# Fitting an antibody to an arginine-rich helical surface

A surface that mixes charged and nonpolar side chains makes two demands of a binder. Its hydrophobic patches offer packing, but covering them strips water from neighbouring charges, which then need partners. The site considered here, on a helix-turn-helix protein from Alphaproteobacteria, has arginines interspersed with leucine, valine and acidic residues. All structures and outcomes below come from computation, and none has been measured experimentally.

Target: MRNMPPERRARLDAMTDDEIERRALEDPDAQPMTDEELARAVAGRSVRLSRQRDGLSQPEFAARYALPLDTVVALEAGSLLPDPALEAYLGAIERDPQSVLRSLAESVR

Starting antibody Fv: VH: QVQLVQSGAEVKKPGASVKVSCKASGYTFTYFPMHWVRQAPGQGLEWMGYIWIIKDMIEYNQKFKDRVTMTRDTSTSTVYMELSSLRSEDTAVYYCARADLLEETIAYWGQGTLVTVSS VL: DVVMTQSPLSLPVTLGQPASISCRSSQSLLDDDGDNWLHWFQQRPGQSPRRLIYKASNRASGVPDRFSGSGSGTDFTLKISRVEAEDVGVYYCSQNNELPYTFGGGTKVEIK

Backbone model:
Amino acid sequence: MRNMPPERRARLDAMTDDEIERRALEDPDAQPMTDEELARAVAGRSVRLSRQRDGLSQPEFAARYALPLDTVVALEAGSLLPDPALEAYLGAIERDPQSVLRSLAESVR
Amino acid sequence: QVQLVQSGAEVKKPGASVKVSCKASGYTFTYFPMHWVRQAPGQGLEWMGYIWIIKDMIEYNQKFKDRVTMTRDTSTSTVYMELSSLRSEDTAVYYCARADLLEETIAYWGQGTLVTVSS
Amino acid sequence: DVVMTQSPLSLPVTLGQPASISCRSSQSLLDDDGDNWLHWFQQRPGQSPRRLIYKASNRASGVPDRFSGSGSGTDFTLKISRVEAEDVGVYYCSQNNELPYTFGGGTKVEIK
């Protein structure tokens, strides 16, 4: 049986920024990720969200942007850290997909 | 421990705007998407959109695209959701909620902010 | 929009007995690497939602093992093996496979 006593609500509302930050550092559930784990996770989530914007499946995204399907799958799973060239290409897709598509269309009818 | 602390309840008239804040702590604020989800009294959950600061990505549910704006203040680890042109059917509890990166689903919820729209 | 349909809408259960909640999506939530982008949330009376199950079958941290999820594609099930008093509340499935992200209408579990 649980309820939210008014004093508990008030205490949560009154917590200072310093106090909240200190408790976070002590909480094992606030798991730090290594820089590499974060980079892979961010890259994968970014690919997934980018293709969702266009309503694309993984195979459709891969075909549209001339990427291997295995690469798209590995990125989204967080198992591939893109090298600088792939990262730049993915960034171009995110920022200006029409420019990328125009470039690719010149080699496809 | 991840904590999301929202601003207090609001009472608004139709046609007004409301801006709800969500102060985040216990994690690297800019790295994780923050969602907004609302719940009308006695009803289910409705996704409004997300903001993901590190990638400068914002997505709105098209239902709200002309009325909702999500912003942030990284110096205070705070995201904001503003809903304009309020109607009585916008009366709801508004939640901010943080998604995880690897599981990609919403994992942590704020306490909710009741917005009441009445004439 | 992907429509998420839950049944039953109301589920009175005797303490200690099992409970089963169904969620169906209007489109497959299974992606090419075998993940189902279907999640379960619990909302106790007067509280914010909390995550129970992610990707159809993975129990979130701190969730008792009496909760389990199963299913794939369009049909998913949440089971509570032995309902306890603290399990009273509304349960929601959700999908984040396609925009806009959507939730089921909820299933209210109550003790009879």

The prefixes H: and L: mark the antibody's heavy and light chains, and unprefixed residues belong to the target. Numbering is sequential along each chain.

Initially, H:W52 lies against V42, R45, S46 and L49, while H:K55, H:E59 and H:E104 form salt bridges with E94, R53 and R48, respectively. CDR-L3 gathers around Q52. Each mutant is built on and compared with the baseline, the best design up to that point.

## 1. H:A99E/L:E98H

Following H:A99E/L:E98H, predicted binding is enhanced. In CDR-H3, the alanine only grazes R45, whereas the glutamate packs against it and forms a salt bridge. L:98, in CDR-L3, skims Q52 both before and after. The pose shifts, and H:Y50 gains a hydrogen bond to R45 as the backbones of H:D100 and H:E104 lose theirs. Pairing the arginine with a carboxylate plausibly helps, although this mutant cannot separate the two changes. Both enter the baseline.

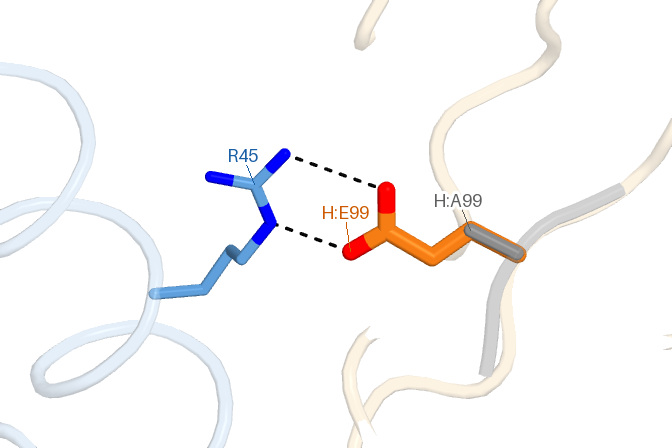
H:A99E beside R45, with the old binder overlaid on the new pose, the old side chain in gray, the new in orange and the target residue in blue. Dashes in these pictures mark polar contacts in a single prediction; a bond that most other predictions lack is treated as absent in the text.

## 2. H:E103R/H:Y108H

With H:E103R/H:Y108H, binding holds steady in the model. Both positions lie in CDR-H3. The arginine forms a salt bridge with D29 where the glutamate had no lasting contact, but the histidine gives up the tyrosine's hydrogen bond to D27 and packing on D29. Gain and loss may cancel, and neither change is kept.

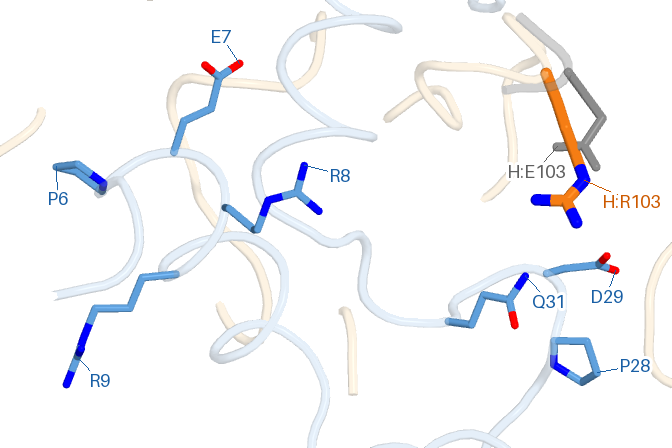
H:E103R with nearby target residues, including R8, P28 and D29.

## 3. L:R59Y/L:L99Q

In terms of predicted binding, L:R59Y/L:L99Q is a step backward. Framework position L:59 makes no stable contact with either side chain. In CDR-L3, L:L99 packs against Q52 and R53, while the glutamine merely brushes L49 and Q52. The pose moves, breaking the H:E59–R53 salt bridge and the H:Y50–R45 hydrogen bond. Leucine probably suits the aliphatic stems of Q52 and R53 better than an amide does, though its replacement is not tested alone. The baseline stands.

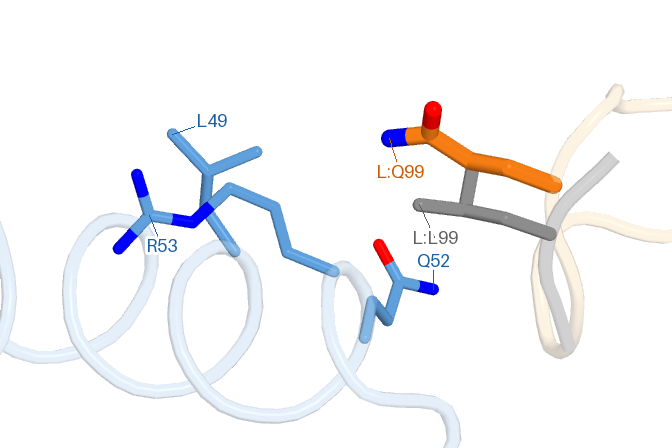
L:L99Q beside L49, Q52 and R53.

## 4. H:L101S

Following H:L101S, binding is predicted to strengthen. This CDR-H3 leucine rests on A41, whereas the serine hydrogen-bonds to D29 through both backbone and side chain. In the shifted pose, H:F32 meets D29 and H:I54 meets L38 and V42. H:Y50 loses its bond to R45, H:E99 its packing there, and H:E104 its salt bridge with R48. A small hydrogen-bond donor suits an aspartate, but the repositioning may matter as much. The change is carried forward.

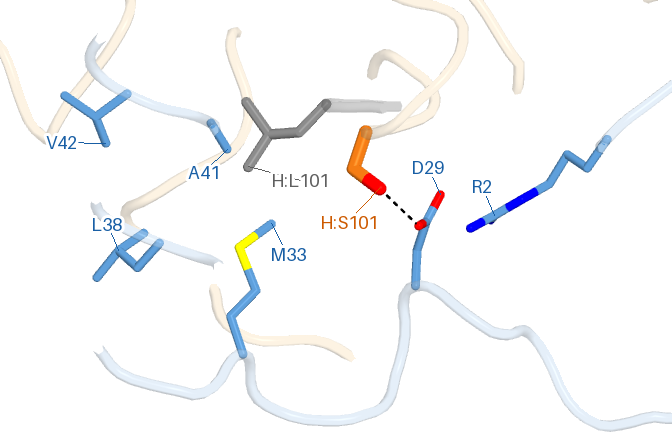
H:L101S among target residues including D29, M33 and A41.

## 5. L:Y101R

With L:Y101R, modelled binding drops sharply. The CDR-L3 tyrosine both packs against Q52 and hydrogen-bonds to it, while the arginine finds no stable partner. H:M57 also leaves L49, and a restored H:E104–R48 salt bridge does not compensate. The loss of a rigid ring that positions a hydroxyl at Q52 is the likely cause. The tyrosine stays.

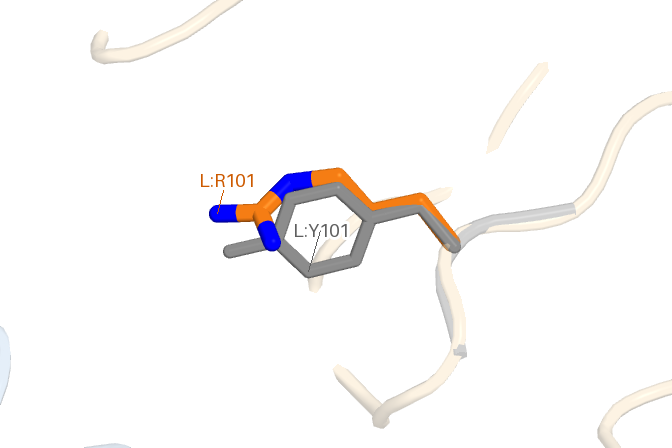
L:Y101R, with the old binder overlaid on the new pose and no target residue near enough to draw.

## 6. H:M57F

In terms of predicted binding, H:M57F is neither a gain nor a loss. Like the methionine, the phenylalanine in CDR-H2 packs against L49, R53 and E94. The pose adjusts so that H:Y27 reaches A30, Q31 and P32, while other contacts lapse, including that of H:I54 with L38. The position apparently accommodates a ring without profiting from it, and methionine is retained.

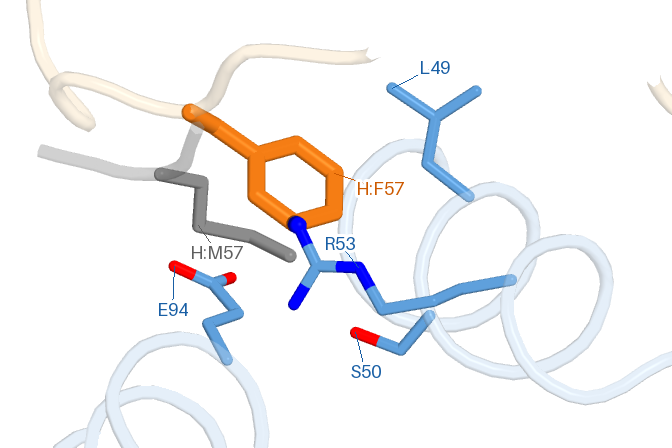
H:M57F beside L49, S50, R53 and E94.

## 7. H:E99A

Following H:E99A, predicted binding is greatly reduced. Restoring the original alanine removes the carboxylate that pairs with R45, and the complex can no longer be placed with confidence, so no new contacts can be described. Because L:H98 is still present, this reversion isolates the glutamate and suggests that its salt bridge anchors the current interface. H:E99 remains.

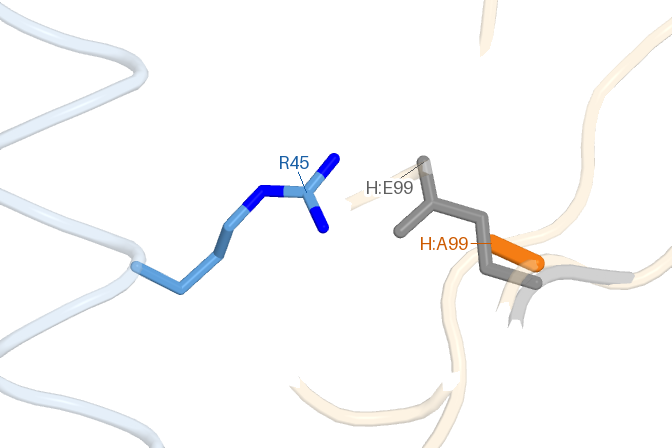
H:E99A beside R45, with the mutant overlaid on the earlier design's pose.

## 8. L:D31I

With L:D31I, computed binding stays about level. The CDR-L1 aspartate forms a salt bridge with R51 but also sits near the like-charged E76. Isoleucine has neither interaction and makes only glancing contact with R51 and Q58, in a shifted pose that restores the H:E104–R48 pair. Removing an attraction together with a repulsion may explain the balance. The change is not adopted.

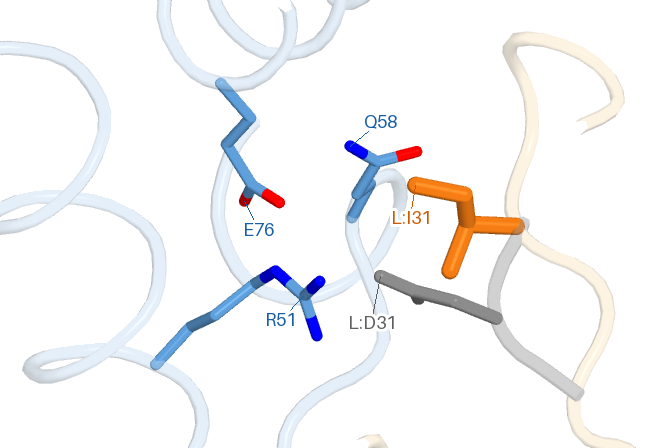
L:D31I beside R51, Q58 and E76.

## 9. H:M57L

In terms of predicted binding, H:M57L is on a par with the baseline. The shorter, branched leucine keeps the methionine's contact with E94 but no longer packs on L49 or R53. Since phenylalanine keeps those contacts and fares similarly, they seem to contribute little. Methionine is again retained.

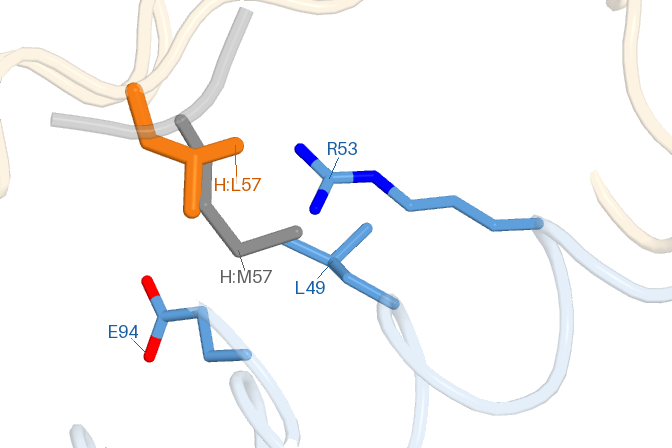
H:M57L beside L49, R53 and E94.

## 10. H:F32Y/H:E99A

Following H:F32Y/H:E99A, binding is predicted to weaken. In CDR-H1, the tyrosine extends the phenylalanine's packing on D29 to M33. The alanine forfeits the salt bridge with R45, and H:Y50 and H:M57 both lose touch with L49. Given mutant 7, the missing glutamate is the probable cause. The tyrosine may soften the loss, but it is never tested with H:E99 present. Both changes are discarded.

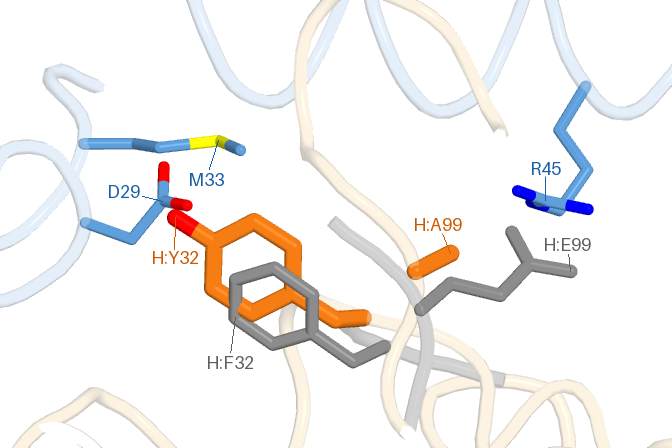
H:F32Y/H:E99A with D29, M33 and R45.

## 11. L:N58H

With L:N58H, binding is essentially unchanged in the model. Neither asparagine nor histidine at this CDR-L2 position engages the target consistently. A backbone hydrogen bond from H:I58 to R53 appears elsewhere, without evident benefit. The position seems peripheral, and the baseline stands.

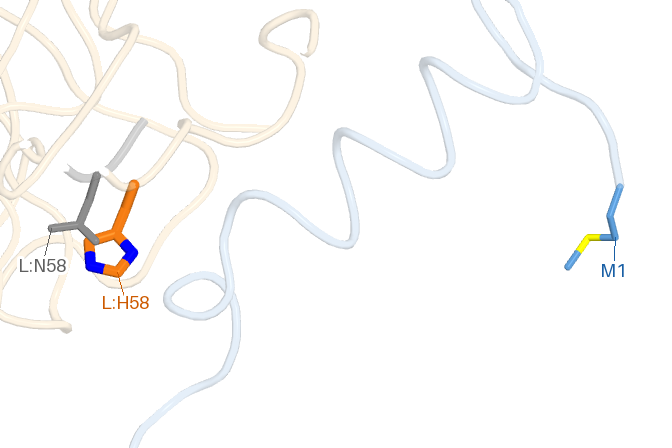
L:N58H near M1.

## 12. L:Y101N

In terms of predicted binding, L:Y101N is a large step backward. Asparagine can form hydrogen bonds, but it keeps neither the tyrosine's bond to Q52 nor its packing. The pose shifts, and the H:E104–R48 salt bridge again returns to no avail. With a long cation and a short amide both faring poorly, polarity alone appears unable to replace the tyrosine's shape. The change is rejected.

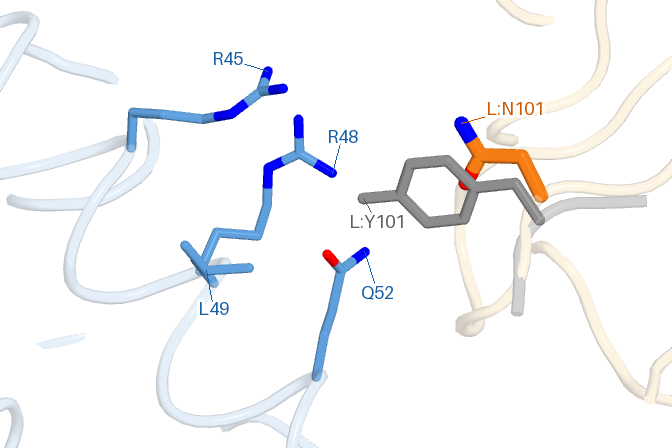
L:Y101N with R45, R48, L49 and Q52.

## 13. H:L102G/L:N96F

Following H:L102G/L:N96F, predicted binding is reduced. H:102, in CDR-H3, has no persistent contact before or after. In CDR-L3, the backbone of L:N96 hydrogen-bonds to R48 and Q52, and with phenylalanine only the Q52 bond survives. As the pose moves, H:W52 leaves S46 and H:I54 leaves V42. The glycine may loosen its loop, or the ring may fit this polar spot badly. The two cannot be distinguished, and neither is kept.

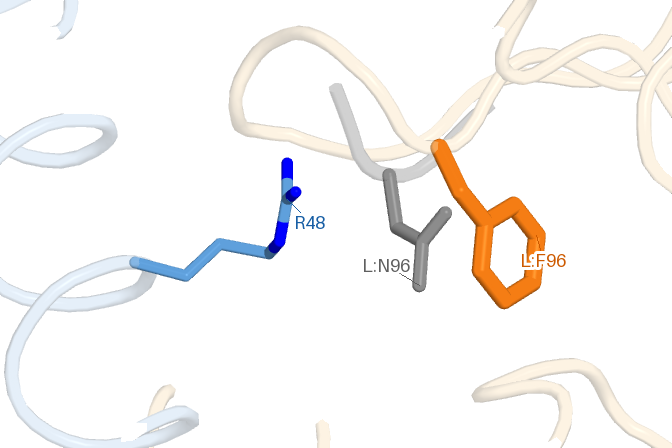
L:N96F beside R48.

## 14. H:E103W

With H:E103W, modelled binding falls. The glutamate scarcely reaches M1, whereas the tryptophan packs against L38, A41, V42 and R45 and makes a backbone hydrogen bond to R45. Meanwhile, H:E104 loses its packing on R45, H:F32 on D29 and H:M57 on L49. The new contacts alone do not explain the decline. The bulky indole may disturb its neighbours, and the loop also loses an acid near a basic surface. The glutamate stays.

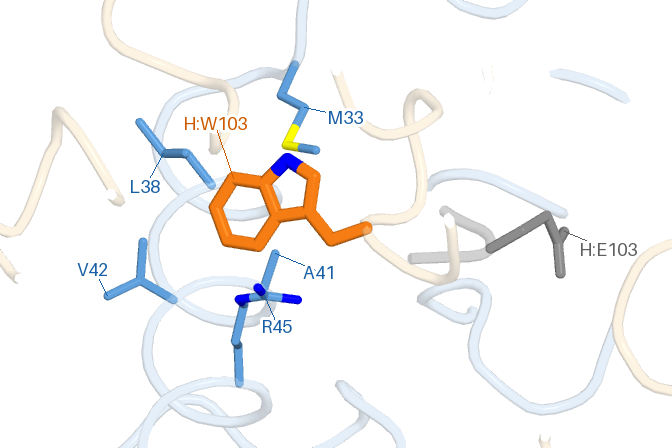
H:E103W with M33, L38, A41, V42 and R45, the old binder overlaid on the new pose.

## 15. H:K55R

In terms of predicted binding, H:K55R improves on the baseline. Both lysine and arginine at this CDR-H2 position pack against V42 and E94 and form a salt bridge with E94. Elsewhere, H:Y27 gains A30 and P32, while H:I54 loses L38 and V42 and L:D33 loses its hydrogen bond to Q58. The planar guanidinium may pair better with the carboxylate, but the contacts do not establish the reason. The change is kept.

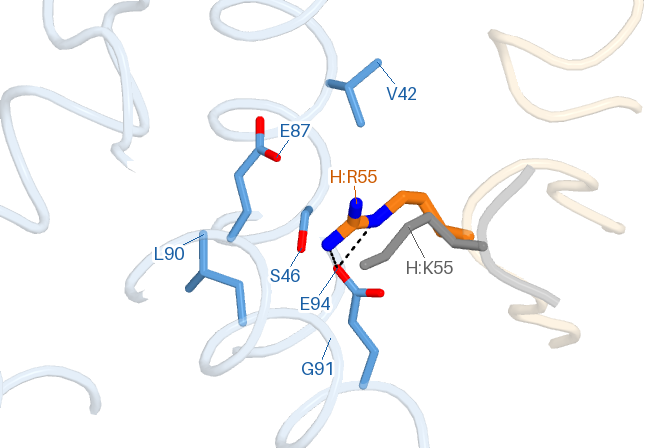
H:K55R among target residues including V42, E87 and E94.

## The resulting design

The best design carries H:K55R/H:A99E/H:L101S/L:E98H. It is predicted to bind far better than the starting antibody, with moderate confidence in the modelled interface.

Final sequence: VH: QVQLVQSGAEVKKPGASVKVSCKASGYTFTYFPMHWVRQAPGQGLEWMGYIWIIRDMIEYNQKFKDRVTMTRDTSTSTVYMELSSLRSEDTAVYYCAREDSLEETIAYWGQGTLVTVSS VL: DVVMTQSPLSLPVTLGQPASISCRSSQSLLDDDGDNWLHWFQQRPGQSPRRLIYKASNRASGVPDRFSGSGSGTDFTLKISRVEAEDVGVYYCSQNNHLPYTFGGGTKVEIK

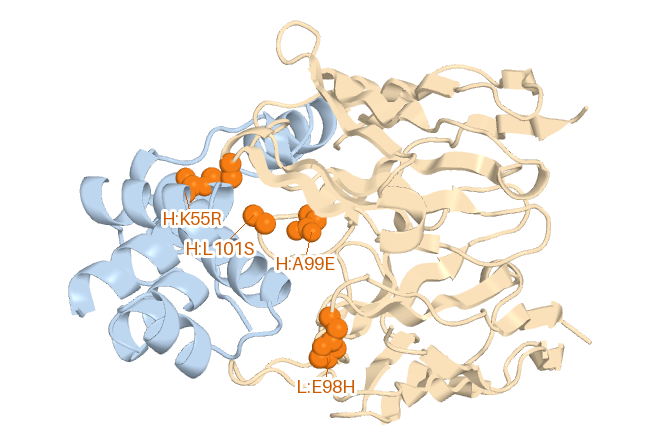
The final complex, with the target in pale blue, the binder in pale orange and side chains that differ from the start as orange spheres.

## What the target asks of a binder

The predictions favor two anchors above all: a carboxylate at H:99 to pair with R45, and a tyrosine at L:101 to pack against and hydrogen-bond with Q52. They also prefer arginine to lysine at H:55, opposite E94, and serine to leucine at H:101. The serine's bonds to D29 do not persist in the final model, where H:R98 pairs with that aspartate, so its small size may be what counts.

Around these positions, H:W52 covers the helical patch from V42 to L49, H:E59 pairs with R53, and CDR-L1 aspartates meet R48 and R51, although of these residues only L:D31 is varied, to little effect. H:57 accepts methionine, phenylalanine or leucine about equally.

The predictions argue against removing either anchor or placing tryptophan at H:103, and more tentatively against disturbing L:N96 or L:L99. They favor well-placed partners for R45, Q52 and E94 over added hydrophobic bulk.